# Design review: a minibinder for HmoA

The target is the heme-degrading monooxygenase HmoA from Ferrimonas.

Target sequence: MITVILEVYPTETGKGALMALASQLLELINEHPGLVSIERFQSMMDEHRLLSLSFWQSIQDVDSWHQHLKRIVAEDPHHRDLIRHYRLRICKVMLDESGDQARLSHLIES

Starting binder: SELEELRELVEYAREKLEELHERALREAGLKGPPIRFGDSIPNPTPEDLLKMIENLIRMMAELVGDPEARREARRIARRARRIRRRIYR

All structures here are computed, and so is every judgment that a replacement strengthens, weakens or preserves binding; nothing is measured.

## The paired strands and the target's Met44 loop

Introduced together into the starting binder, Ile35 to Leu and Gly38 to Val are a predicted improvement for binding. Leu35, in the loop before the binder's strand, keeps the old contacts with the target's Arg40 and Phe41 and also reaches Gln42. On the strand, Val38 retains glycine's backbone hydrogen bonding to the target's Gln42, extends it to Met44 and lays a side chain against Phe41. The binder's Asp39 loses its hold on the target's Ser43 and its hydrogen bond to the Met44 backbone. Valine suits strands and may firm up the pairing, but neither replacement can be credited alone. This design becomes the incumbent.

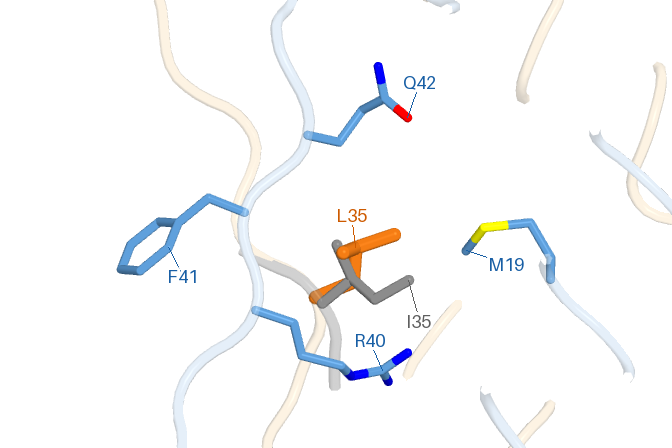
Ile35 to Leu, with the old side chain in gray, the new one in orange and the target's Met19, Arg40, Phe41 and Gln42 in blue. Here and below, any dashes link polar atoms that lie close in one sampled model; the text goes by what most predictions agree on, which may be fewer bonds.

Met52 to Ile, in the binder's second helix, and its predicted consequence for complex formation: no real difference. Both side chains rest against the target's Met44 and Met45, so either nonpolar shape seems to serve. The incumbent keeps Met52.

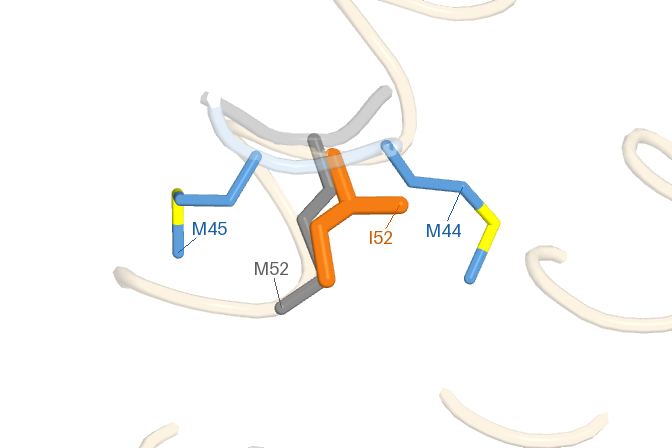
Met52 to Ile beside the target's Met44 and Met45.

Basically, Val38 to Trp pushes predicted binding downward. Tryptophan touches the target's Phe41 and pairs its backbone with Gln42 and Met44 just as valine does, so the contacts do not explain the loss. The large ring may be harder to accommodate than a compact, branched side chain. Val38 stays.

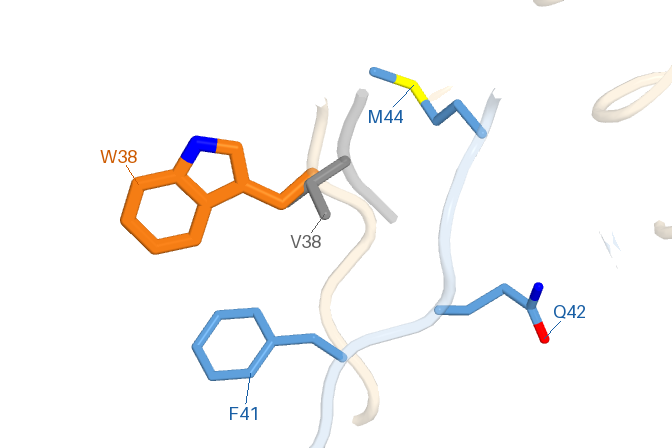
Val38 to Trp with the target's Phe41, Gln42 and Met44.

Placed in the incumbent, Leu35 to Phe is a predicted setback for binding. The ring keeps the target's Arg40 and Phe41 and reaches Met19 on a neighboring helix, but gives up Gln42. The binder's Pro33 also comes away from the target's Ile38, which suggests that the extra bulk shifts the loop. Leucine is retained.

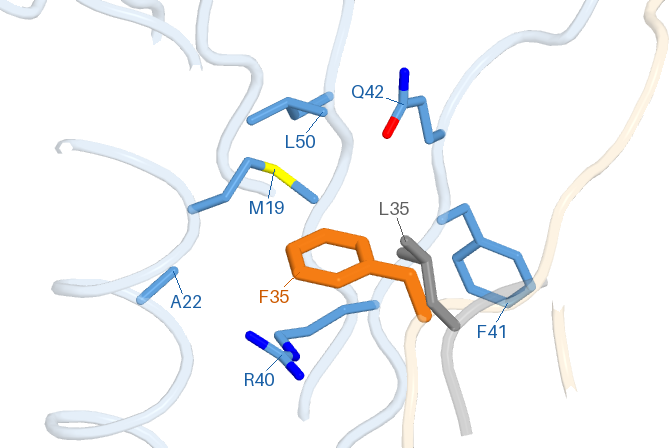
Leu35 to Phe among target residues including Met19, Arg40, Phe41 and Gln42.

Asn55 to His, in the second helix, and its computed effect on complex formation: a large loss. Asparagine hydrogen-bonds to the backbone of the target's Met44 and Met45, whereas the histidine design cannot be placed reliably on the target. Bonds to a backbone demand the right reach and angle, and an imidazole ring probably cannot reproduce those of the small amide. Asn55 remains.

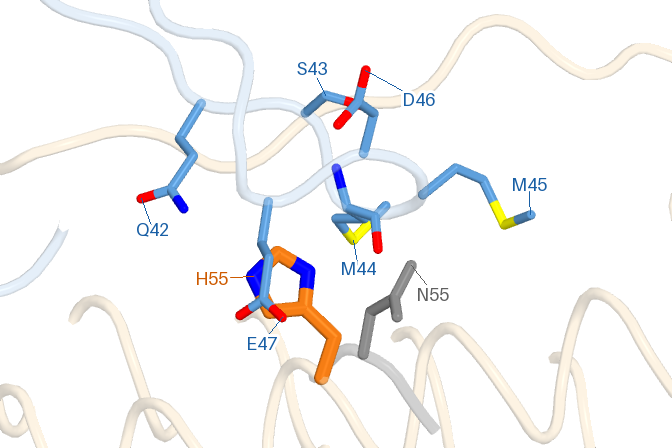
Asn55 to His alongside the target's residues Gln42 through Glu47.

## The binder's strand and its flanking loops

In short, Pro34 to Asp moves predicted binding down. Either residue at this loop position only grazes the target's Arg40, and aspartate forms no salt bridge with it. With the contacts unchanged, one possible cause is the loss of proline's rigidity just ahead of the strand. The incumbent stands.

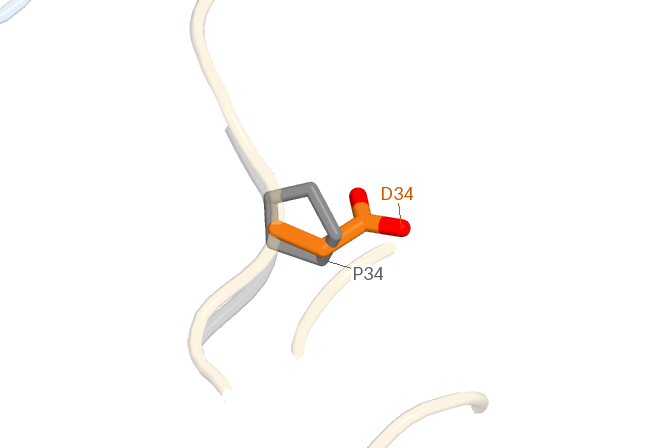
Pro34 to Asp in the binder's loop, with no target residue near enough to be drawn.

Made together, Leu30 to Ile and Phe37 to Glu are a severe setback for predicted binding. In the incumbent, Leu30 leans from its loop onto the target's helix at Glu27, and Phe37 lies on the strand against the target's Gln42 and Met44. The new design has no dependable binding geometry to compare. Putting a charge where a ring covers methionine is plausibly costly, but this pair cannot apportion the blame. Neither replacement is kept.

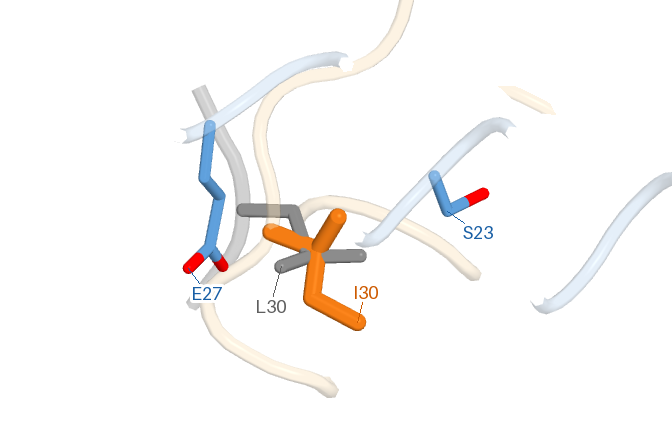
Leu30 to Ile near the target's Ser23 and Glu27, with the variant laid onto the earlier design's pose.

Phe37 to Ile on its own, and the predicted result for the complex: a large loss. Again the binder finds no trustworthy placement. Isoleucine is nonpolar and favors strands, so those properties are evidently insufficient here. The target's Gln42 and Met44 may need the reach and flat face of the ring. Phe37 stays.

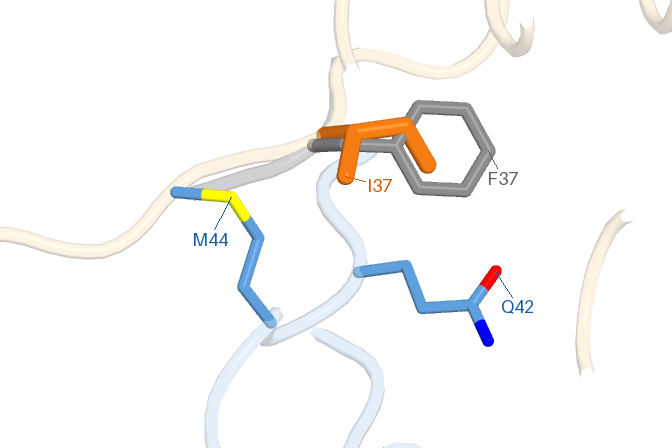
Phe37 to Ile next to the target's Gln42 and Met44.

Basically, Ile41 to Thr, in the loop after the strand, pushes predicted binding upward. Isoleucine sits against the target's Met45, while threonine only brushes it, and the binder's Asp39 loses its contact with the target's Met44. These thinner contacts do not account for the gain, though a smaller, more polar residue may suit the loop itself. The design with Thr41 is the new incumbent.

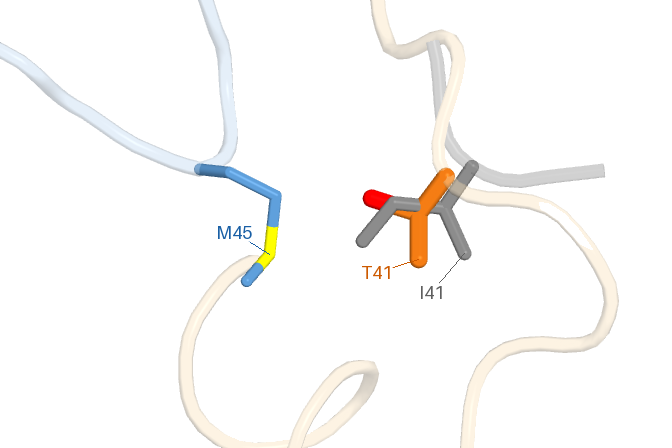
Ile41 to Thr beside the target's Met45.

## The binder's helices

Introduced into the first helix, Leu25 to Glu is a predicted improvement for binding. Leucine hardly reaches the target's Arg40, but glutamate forms a salt bridge with it. The likely benefit is that a nonpolar side chain contributing little gives way to one that complements the arginine's positive charge. Glu25 is carried forward into the incumbent.

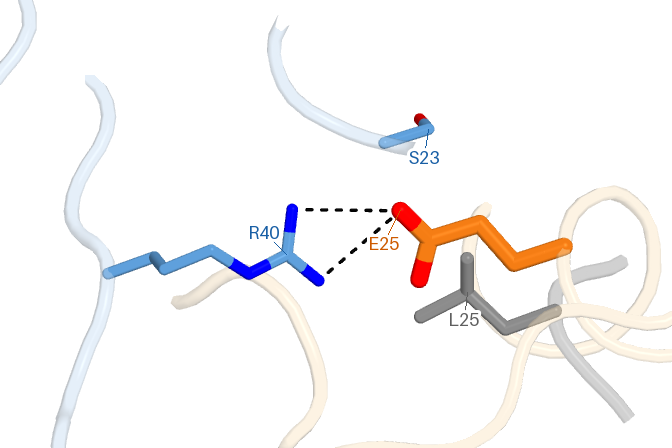
Leu25 to Glu with the target's Ser23 and Arg40.

Met60 to Phe, in the second helix, and its modelled consequence for complex formation: essentially none. Neither residue keeps up any contact with the target. The binder's nearby Glu62 gains contact and a salt bridge with the target's Lys15, without a discernible overall benefit. Met60 is left in place.

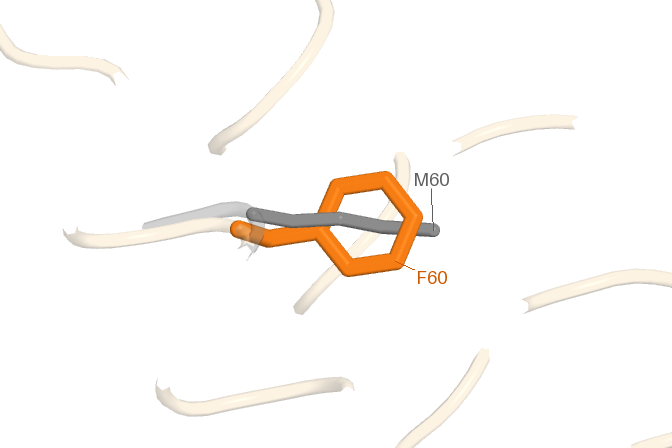
Met60 to Phe, with no target residue within drawing range.

Taken together, Arg14 to Tyr and Arg58 to Ala drive predicted binding sharply downward. On the first helix, Tyr14 touches the target's Met44 as arginine did. On the second, Ala58 loses both the close contact and the salt bridge that arginine makes with the target's Glu47. That missing charge pair is the more visible explanation, but tyrosine could also contribute, since neither replacement is tested alone. Both arginines stay.

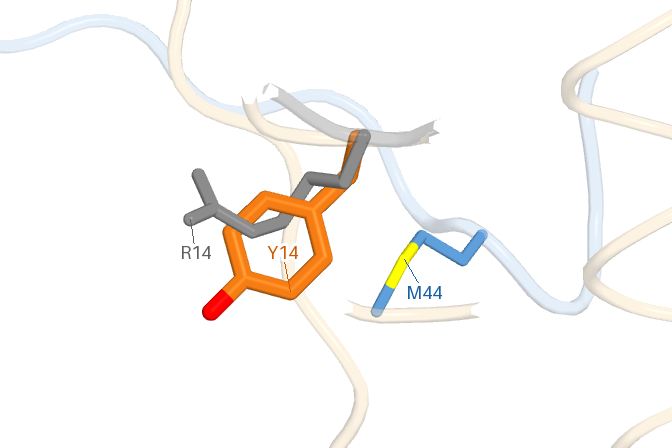
Arg14 to Tyr against the target's Met44.

## Contacts around the target's Arg40 to Met45

Introduced into the binder's strand, Phe37 to Leu is a predicted setback. Leucine still meets the target's Gln42 and Met44. Elsewhere, the binder's Glu62 gains a salt bridge to the target's Lys15, while Arg58 no longer nestles against the target's Glu47. Leucine preserves a recognizable complex where isoleucine did not, perhaps because it branches at the same carbon as phenylalanine, yet it presumably covers the site less fully than the ring. The incumbent is unchanged.

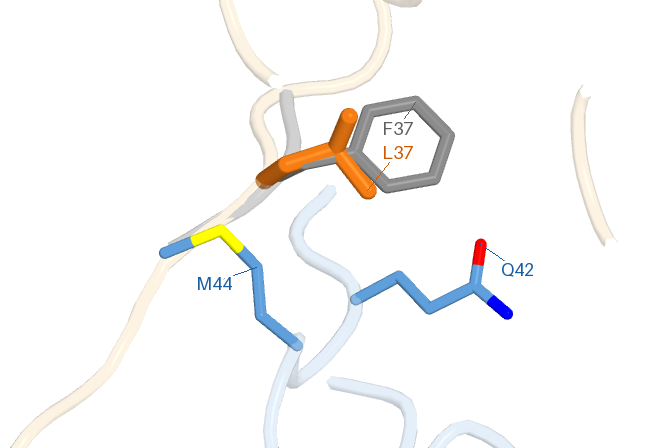
Phe37 to Leu with the target's Gln42 and Met44.

Gly29 to Ala combined with Phe37 to Leu, and the predicted consequence: a large loss. Like glycine, Ala29 only skims the target's Glu27, and Leu37 again touches Gln42 and Met44. The binder's Glu62 salt bridge to the target's Lys15 reappears, while Leu35 loses the target's Gln42. The drop exceeds that for Leu37 alone, suggesting that alanine adds a cost, possibly because the turn out of the first helix needs glycine's backbone freedom. Neither is adopted.

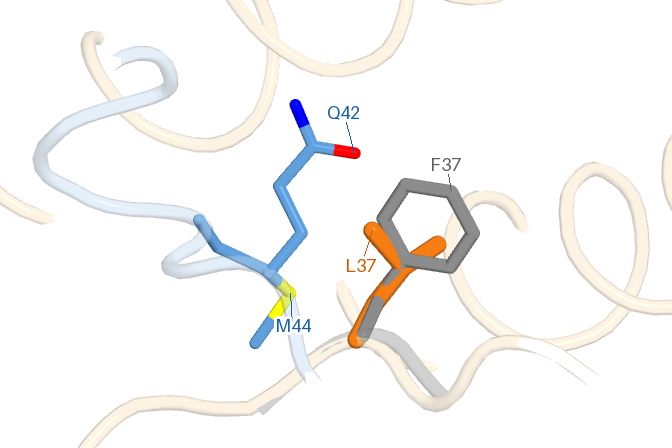
Phe37 to Leu, in the design that also carries Gly29 to Ala, beside the target's Gln42 and Met44.

Basically, Asp48 to Met with Met52 to Ile leaves predicted binding about where it is. Along the second helix, Met48 contacts the target's Met45 as aspartate did, and Ile52 preserves the contacts with Met44 and Met45. The binder's Val10 slips away from the target's Met44. Given that Ile52 was also neutral earlier, a greasier residue at position 48 appears to add little. The incumbent holds.

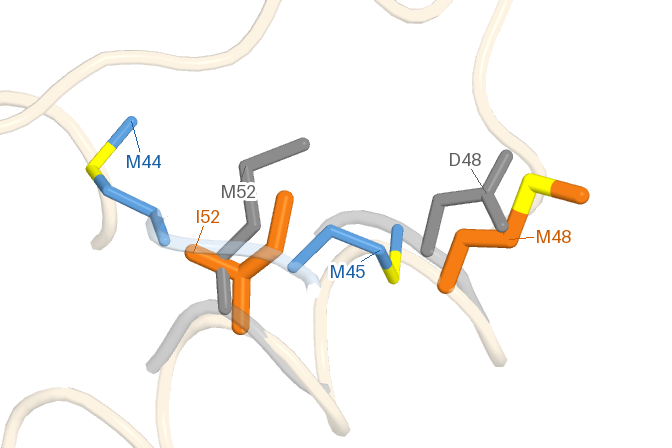
Asp48 to Met and Met52 to Ile beside the target's Met44 and Met45.

Introduced into the loop before the strand, Leu35 to Asp is a major setback for predicted binding. Aspartate gains a salt bridge to the target's Arg40 and a hydrogen bond to Gln42, but abandons leucine's nonpolar contact with Phe41 and Gln42. The surrounding loop loosens too: the binder's Lys31 loses its backbone hydrogen bond to the target's Asn30, and Pro33 loses both its contact with Ile38 and its backbone hydrogen bond to Arg40. The new polar bonds apparently cannot pay for a poorly seated loop. Leu35 stays.

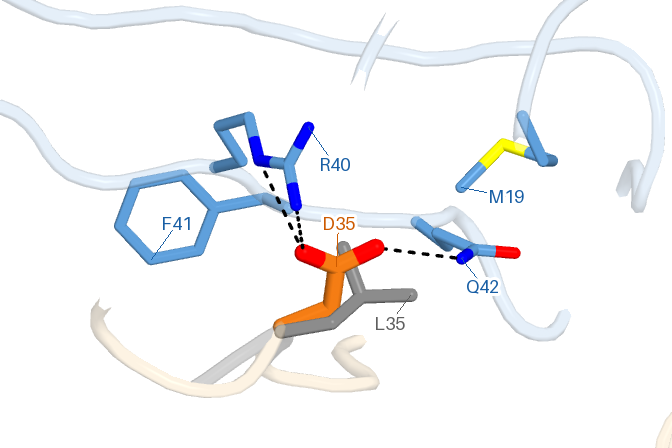
Leu35 to Asp among the target's Met19, Arg40, Phe41 and Gln42.

## What the target asks of a binder

The best design overall carries Leu25 to Glu, Ile35 to Leu, Gly38 to Val and Ile41 to Thr. It is predicted to bind far better than the starting binder, and its interface is modelled with confidence.

Final binder: SELEELRELVEYAREKLEELHERAEREAGLKGPPLRFVDSTPNPTPEDLLKMIENLIRMMAELVGDPEARREARRIARRARRIRRRIYR

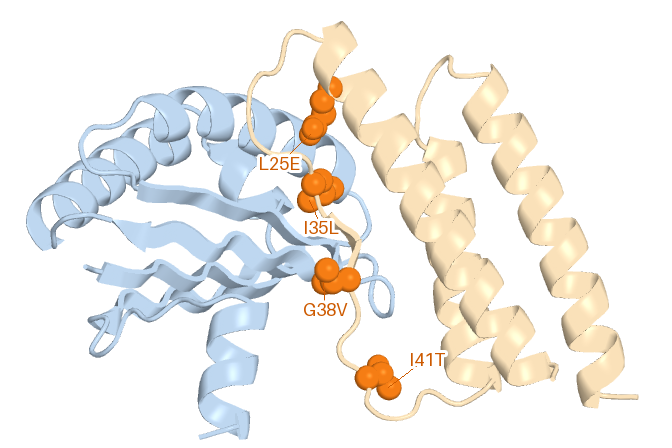
The whole final complex, with the target in pale blue, the binder in pale orange and the side chains that differ from the start as orange spheres.

The predictions favor a binder that pairs a strand, through the backbone of Arg36 and Val38, with the target's Arg40, Gln42 and Met44, and surrounds the target's Met44 and Met45 with side chains from its helices. On the binder, position 37 favors phenylalanine over aliphatic substitutes, position 38 compact valine over tryptophan, and position 35 a medium-sized nonpolar residue such as leucine. Position 55 favors asparagine's small amide for bonding to the target's loop backbone. Glu25 supplies a favorable charge opposite the target's Arg40, and Arg58 opposite Glu47 is worth preserving, although its contribution is not isolated. Position 41 favors threonine over isoleucine, while positions 48, 52 and 60 tolerate the nonpolar replacements tried.

The predictions argue against extra bulk at binder positions 35, 38 and 55, against losing the ring at 37, and against disturbing Pro34 or, less certainly, Gly29. They also show that placement of charge matters: an acid facing the target's Arg40 is favored at position 25, but is one to avoid at position 35, where it displaces nonpolar contact.